The target is a helix-turn-helix domain-containing protein from Viridibacillus.

Target sequence: MKSIANRLRILRENAELSLDVLARDINYPDIQIKAWETDQILPQIEAIKLLAIYFDVAVDWILTGEQI

Starting nanobody, numbered sequentially along the chain: EVQLVESGGGLVQAGDSLRLSCTASGRISSRDPIAWFRQAPGKEREFVSVIVSGYDFTDYADSVRGRFSISADSAKNTVYLQMNSLKPEDTAVYYCAVKPRGRRFNYLVAEDYDHWGQGTQVTVSS

A model of the two together, with the target as the first chain:
């Protein structure tokens, strides 16, 4: 199971966001967010930083699943 | 409770540079976004720049990209906005703002920030 893709999907779904709403809020195409969540493309570090800021989680948690 | 104080504004001529400072009193995490917004007379506040120093993350409005630079000095609890090649269109009150951790957040949106300074006036004469 790909852990970055799964953690990104969990963040969005737990926040009850559709792909198009998240895409608008972080200024990325929804097709690209879908590709991240289905493990087709790894997000670049700048996108991971933006997601960490948006969801108020640690960058390291998105990268590794380790927290605190 | 966080309080923010801006300084460094003034009257300058087009082409000049200024450096604004935003000093926080109170606790701010390096993961907290700290941003500059500006408001010209009769207009809404608009995003200028943001820094999240703990992530080495910065962003800029297109109108200032390449001319303005944001940085932080954590030892002084201060964020700086270096403004180069100033234009009359940059005339505004500049505000710093910080969003504390704990909720979903769009750093481009002024209403998502919890704490604001009083502002510092920048006037660029043509």
């Amino acid at each position: 199971m790909k852990s970055i893709a799964n953690r990104l999907r969990i963040l969005r779904e737990n926040a009850e966001l559709s792909l198009d709403v998240l895409a608008r809020d972080i200024n990325y195409p929804d097709i690209q967010i879908k590709a991240w969540e289905t493990d087709q493309i790894l997000p670049q570090i700048e996108a991971i930083k933006l997601l960490a800021i948006y969801f108020d989680v640690a960058v390291d948690w998105i990268l590794t699943g380790e927290q605190i | 409770e966080v309080q923010l104080v801006e300084s460094g504004g003034g009257l300058v001529q087009a082409g000049d540079s200024l450096r604004l400072s935003c000093t926080a009193s109170g606790r701010i995490s390096s993961r907290d976004p700290i941003a500059w917004f500006r408001q010209a007379p009769g207009k809404e506040r608009e995003f200028v720049s943001v820094i999240v120093s703990g992530y080495d993350f910065t962003d800029y409005a297109d109108s200032v990209r390449g001319r303005f630079s944001i940085s932080a000095d954590s030892a002084k609890n201060t964020v700086y906005l270096q403004m180069n090649s100033l234009k009359p269109e940059d005339t505004a009150v500049y505000y710093c703002a910080v969003k504390p951790r704990g909720r979903r957040f769009n750093y481009l949106v002024a209403e998502d920030y919890d704490h604001w300074g009083q502002g510092t006036q920048v006037t660029v004469s043509s």

All structures and binding effects here are computational predictions, with no experimental measurements behind them.

Q: The binder's Arg31 (CDR1) grazes target Val57 and Ala58, Tyr55 (CDR2) hydrogen-bonds to Lys49 and Val57 and packs against Lys49, Ala52, Ile53 and Val59, and Asn106 (CDR3) hydrogen-bonds to Asp25's backbone. What does R31K/Y55F/N106R do?

A: Predicted affinity falls, and the model cannot place the candidate reliably. Losing Tyr55's hydroxyl may contribute, but the three changes cannot be separated.

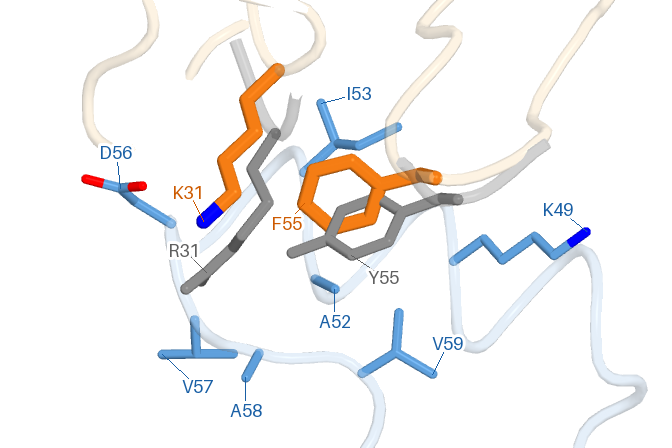
Y55F/R31K near target Lys49, Ile53 and Val57, with old side chains gray, new ones orange and target residues blue. These views use one predicted model apiece and draw its polar contacts as dashes; only those that persist from model to model count as bonds in the text.

Q: The binder's Asp56 (CDR2) hydrogen-bonds through its backbone to target Lys49, and Arg104 (CDR3) rests on Leu17 and Tyr54. How does Y55W/D56Y/R104F fare, changing these along with Tyr55?

A: It is expected to be a weaker binder, with no dependable pose. Three new aromatic side chains may crowd the interface.

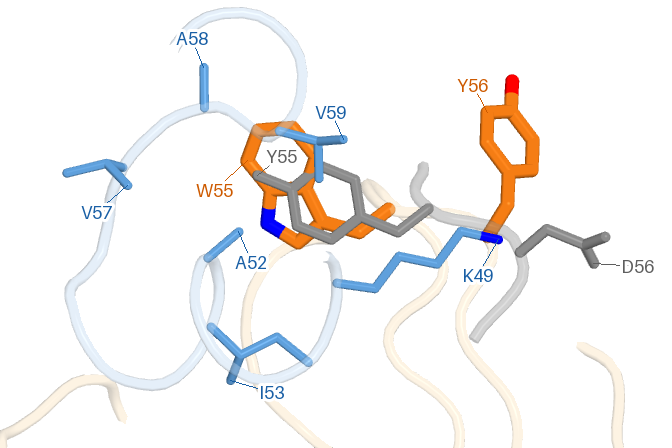
Y55W/D56Y near target Lys49, Ala52 and Ile53.

Q: Binder Phe57 (CDR2) lies against target Lys49 and Ile53. In CDR3, Phe105 contacts Ile53 and Tyr54's backbone, and Tyr107 covers Leu50. What about F57L/F105W/Y107F?

A: It is less likely to bind, by the model, and its position is uncertain. All three stay hydrophobic, so shape may matter on this helix.

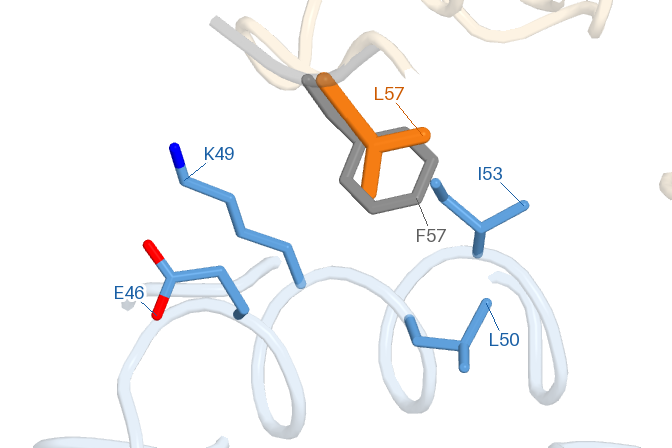
F57L near target Lys49, Leu50 and Ile53.

Q: Binder Tyr55 still sits on the target's Ala52, Ile53 and Val59 patch. What follows from Y55R alone?

A: Predicted affinity rises sharply, and this becomes the running best. In a shifted pose, Arg55 packs against target Val57 and makes a salt bridge and a hydrogen bond with target Asp56. Binder Arg31 replaces Arg101 in pairing with that aspartate, and binder Asp59 pairs with target Lys49. Complementary charges probably explain the gain.

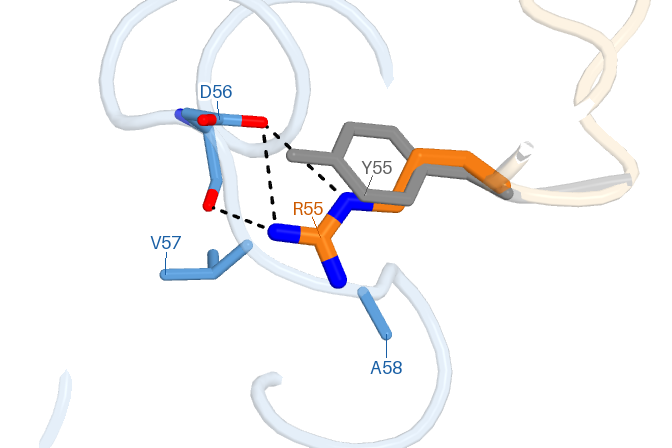
Y55R near target Asp56 and Val57, with the old binder laid onto the new pose.

Q: Binder Phe57 now touches target Lys49, Ile53 and Val59, Arg103 (CDR3) leans on target Asp56, and Arg104 packs and hydrogen-bonds with Tyr54. How does F57L/R103G/R104D compare?

A: It is expected to be a much weaker binder, and no clear pose emerges. Removing two positive charges and adding a negative one near target Asp56 may hurt.

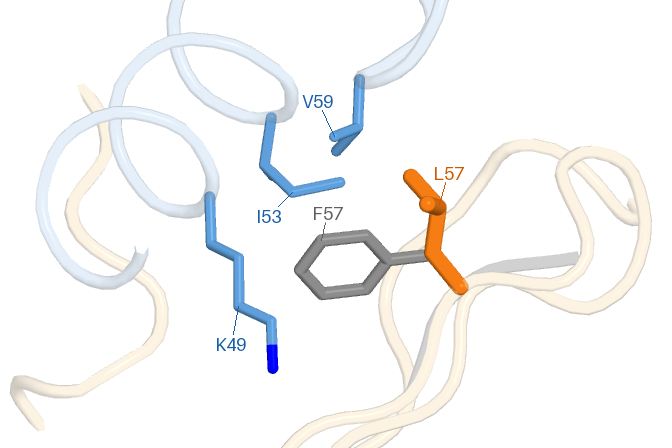
F57L near target Lys49, Ile53 and Val59, overlaid on the earlier pose.

Q: Binder Pro33 (CDR1) only brushes target Ile53. What does P33L do?

A: It is predicted to impair binding severely, leaving the pose unresolved. So light a contact does not explain this.

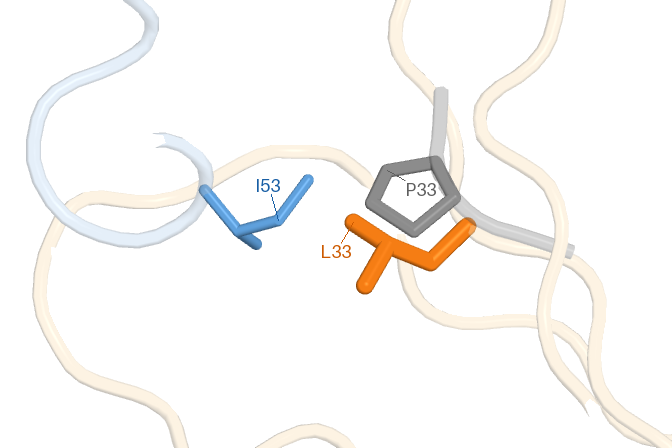
P33L beside target Ile53.

Q: Binder Arg55 pairs with target Asp56, Arg104 holds Tyr54, and Phe105 covers Ile53. What comes of R55P/R104A/F105I?

A: Predicted affinity falls steeply, with no trustworthy placement. A salt bridge and much packing surface are probably lost together.

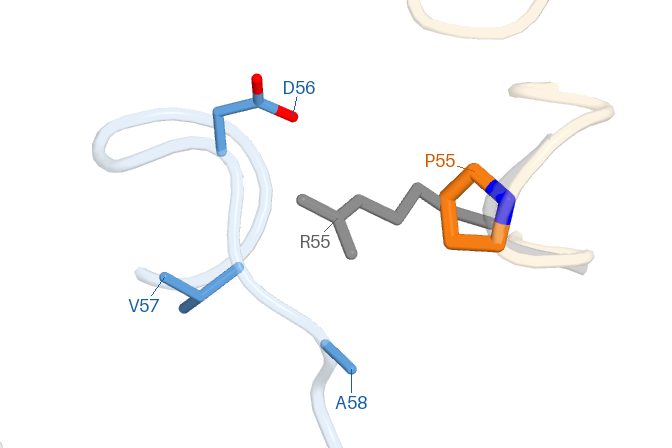
R55P near target Asp56 and Val57, overlaid on the earlier pose.

Q: What if R55H alone alters the binder residue contacting target Asp56 and Val57?

A: The candidate is far less likely to bind, by the model, which settles on no pose. Shorter and mostly neutral, histidine probably replaces neither arginine's salt bridge nor tyrosine's earlier contacts.

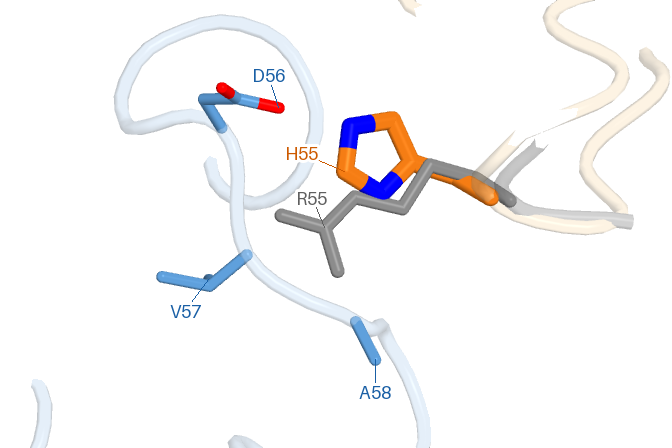
R55H near target Asp56 and Val57, overlaid on the earlier pose.

Q: Binder Tyr107 spans target Lys49, Leu50 and Ile53. How does Y107D fare?

A: It is expected to be a far weaker binder, without a reliable pose. A small charged side chain likely suits this largely hydrophobic surface poorly, despite the nearby lysine.

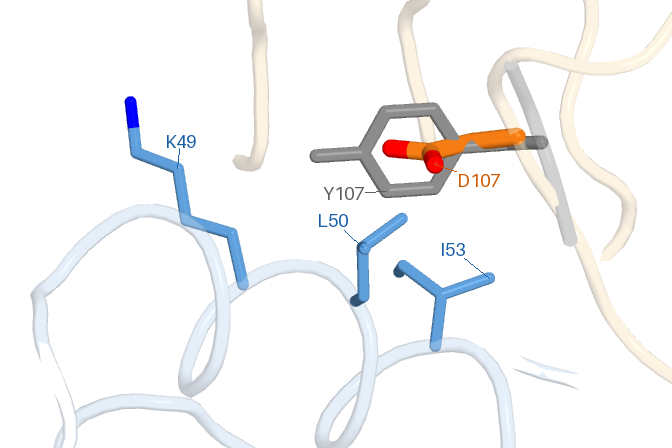
Y107D near target Lys49, Leu50 and Ile53, overlaid on the earlier pose.

Q: Binder Val52 (CDR2) skims target Ile53, while Arg55 and Arg104 engage target Asp56 and Tyr54, respectively. What does V52Y/R55W/R104I do?

A: Predicted affinity falls a long way, and the arrangement is unclear. Added bulk or lost charge could be responsible.

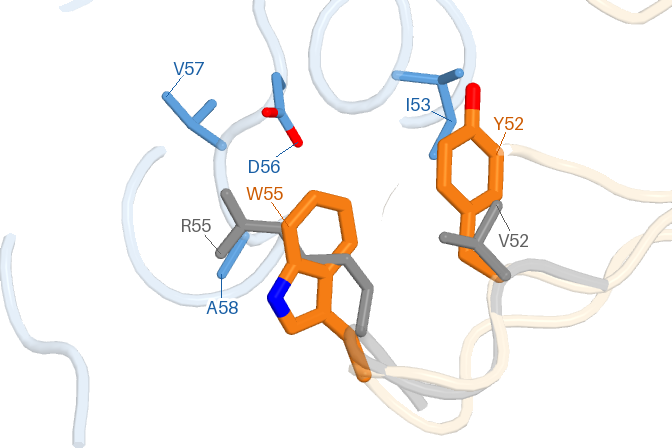
R55W/V52Y near target Ile53, Asp56 and Val57, overlaid on the earlier pose.

Q: Binder Leu108 (CDR3) rests on target Leu50. What happens when it changes along with those two arginines, in R55Y/R104K/L108P?

A: This is predicted to impair binding greatly. The pose shifts: Tyr55 regains its packing and Lys104 touches target Tyr54, but Pro108 makes no lasting contact. The salt bridges from binder residues 31, 55 and 59 disappear, which may account for the drop.

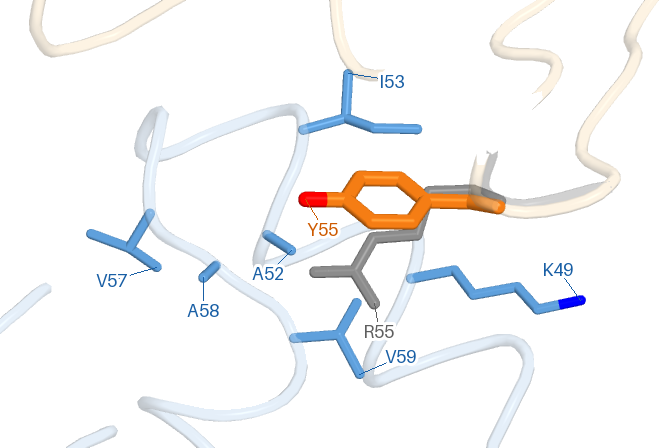
R55Y near target Lys49, Ile53 and Val59, with the old binder laid onto the new pose.

Q: Binder Arg31 pairs with target Asp56, Arg104 meets Tyr54, and Asn106 hydrogen-bonds to Asp25's backbone. What about R31Y/R104H/N106P?

A: It is much less likely to bind, by the model, and cannot be positioned with confidence. Tyrosine cannot keep the salt bridge, and proline may distort CDR3.

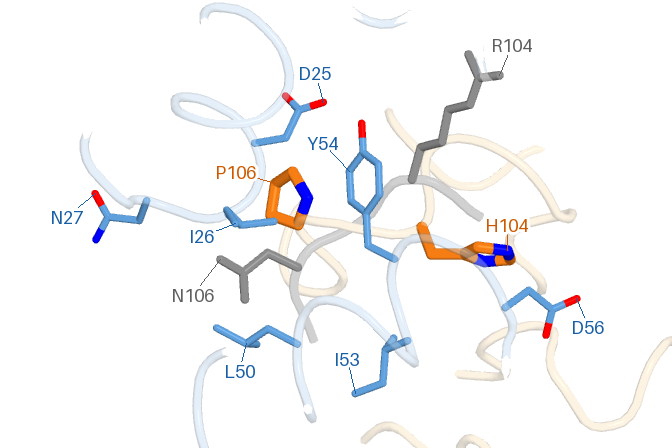
R104H/N106P near target Asp25, Tyr54 and Asp56.

Q: Binder Pro33 brushes target Ile53, Arg55 pairs with target Asp56, and Arg101 (CDR3) has no stable contact. How does P33L/R55Y/R101Y compare?

A: Predicted affinity rises, making this the running best. The pose shifts, with Leu33 grazing target Ile53 and Tyr101 packing against target Asp56. Tyr55 covers Ala52, Ile53 and Val59 and hydrogen-bonds to Val57's backbone. The binder's Asp56 takes over from its Asp59 in pairing with target Lys49. P33L and R55Y each appeared in losing candidates, so context seems to matter, and no single change earns the credit.

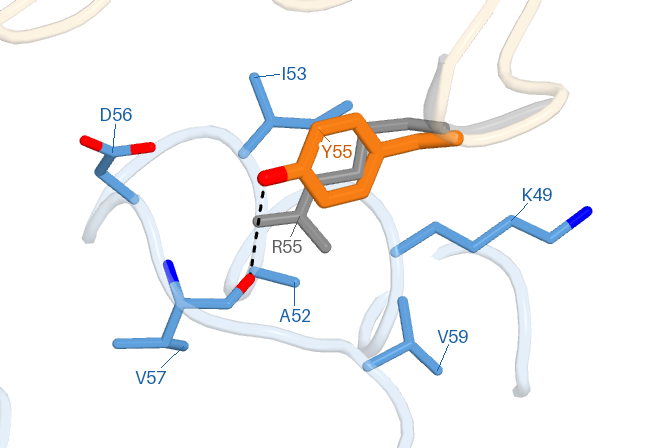
R55Y near target Ala52, Ile53 and Val59, with the old binder laid onto the new pose.

Q: Binder Asp112 (CDR3) has no consistent contact with the target. What does D112Y do?

A: It is expected to be a stronger binder and is carried forward. Tyr112 only grazes target Asp25, but binder Arg103 now packs against Ala15, Tyr54 and Phe55. The benefit may be indirect, through a reshaped loop or less negative charge near Asp25.

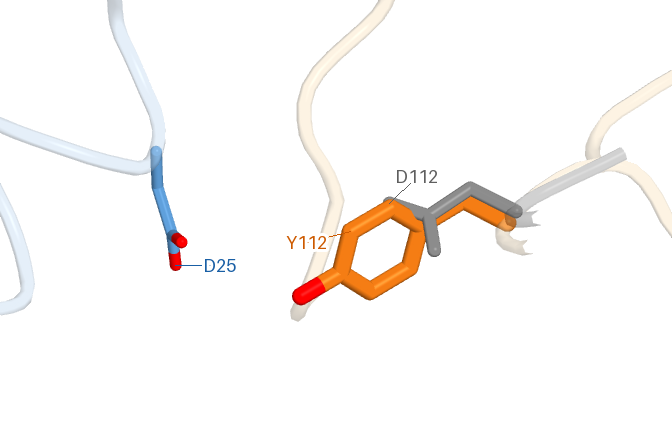
D112Y beside target Asp25.

Q: Binder Arg31 still forms a salt bridge with target Asp56. What follows from R31N?

A: Predicted affinity falls. Asn31 makes no lasting contact, and binder Arg103 leaves target Phe55, although Arg104 gains packing on Asp25. The short, neutral amide probably cannot make up for the lost ion pair.

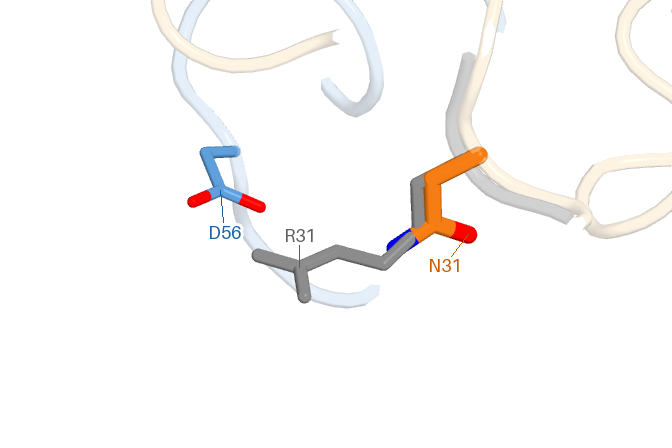
R31N beside target Asp56.

Q: Binder Phe105 packs against target Leu50, Ile53 and Tyr54. How does F105R fare?

A: It is predicted to impair binding heavily, and no convincing pose remains. Putting a charge in place of the ring on this hydrophobic patch is probably costly.

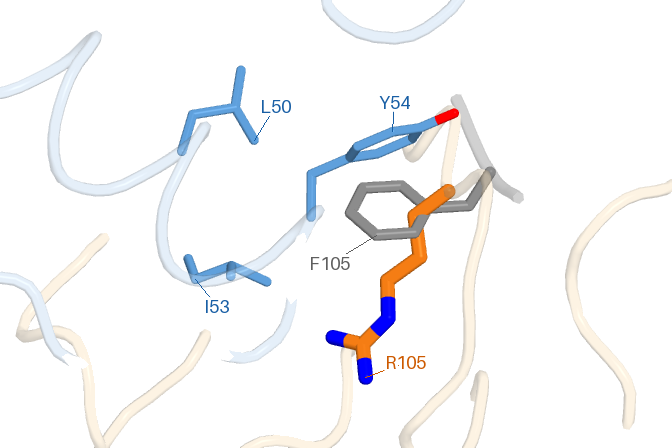
F105R near target Leu50, Ile53 and Tyr54, overlaid on the earlier pose.

The best design overall carries P33L/R101Y/D112Y, with position 55 back to tyrosine. It has a confidently modelled interface and is expected to be a much stronger binder than the start.

Final sequence: EVQLVESGGGLVQAGDSLRLSCTASGRISSRDLIAWFRQAPGKEREFVSVIVSGYDFTDYADSVRGRFSISADSAKNTVYLQMNSLKPEDTAVYYCAVKPYGRRFNYLVAEYYDHWGQGTQVTVSS

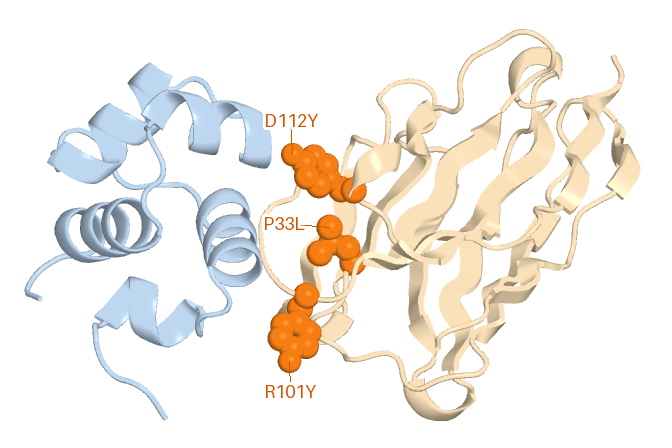
The final complex, with the target pale blue, the binder pale orange and side chains that differ from the start as orange spheres.

The predictions favor covering the target's helical Leu50, Ala52, Ile53 and Tyr54 with hydrophobic side chains: the binder's Val52, Tyr55, Phe57, Phe105 and Tyr107. Around that core they favor complementary charges, with binder Arg31 facing target Asp56, binder Asp56 facing Lys49, and Arg104 facing Asp25. Binder Asn106 adds hydrogen bonds to target Arg24 and Asn27, while Tyr101 and Arg103 extend the packing. Position 55 can take arginine or tyrosine, depending on the pose and the other changes.

The predictions argue against aspartate at binder position 107, arginine at 105, histidine at 55, asparagine at 31, and P33L on its own.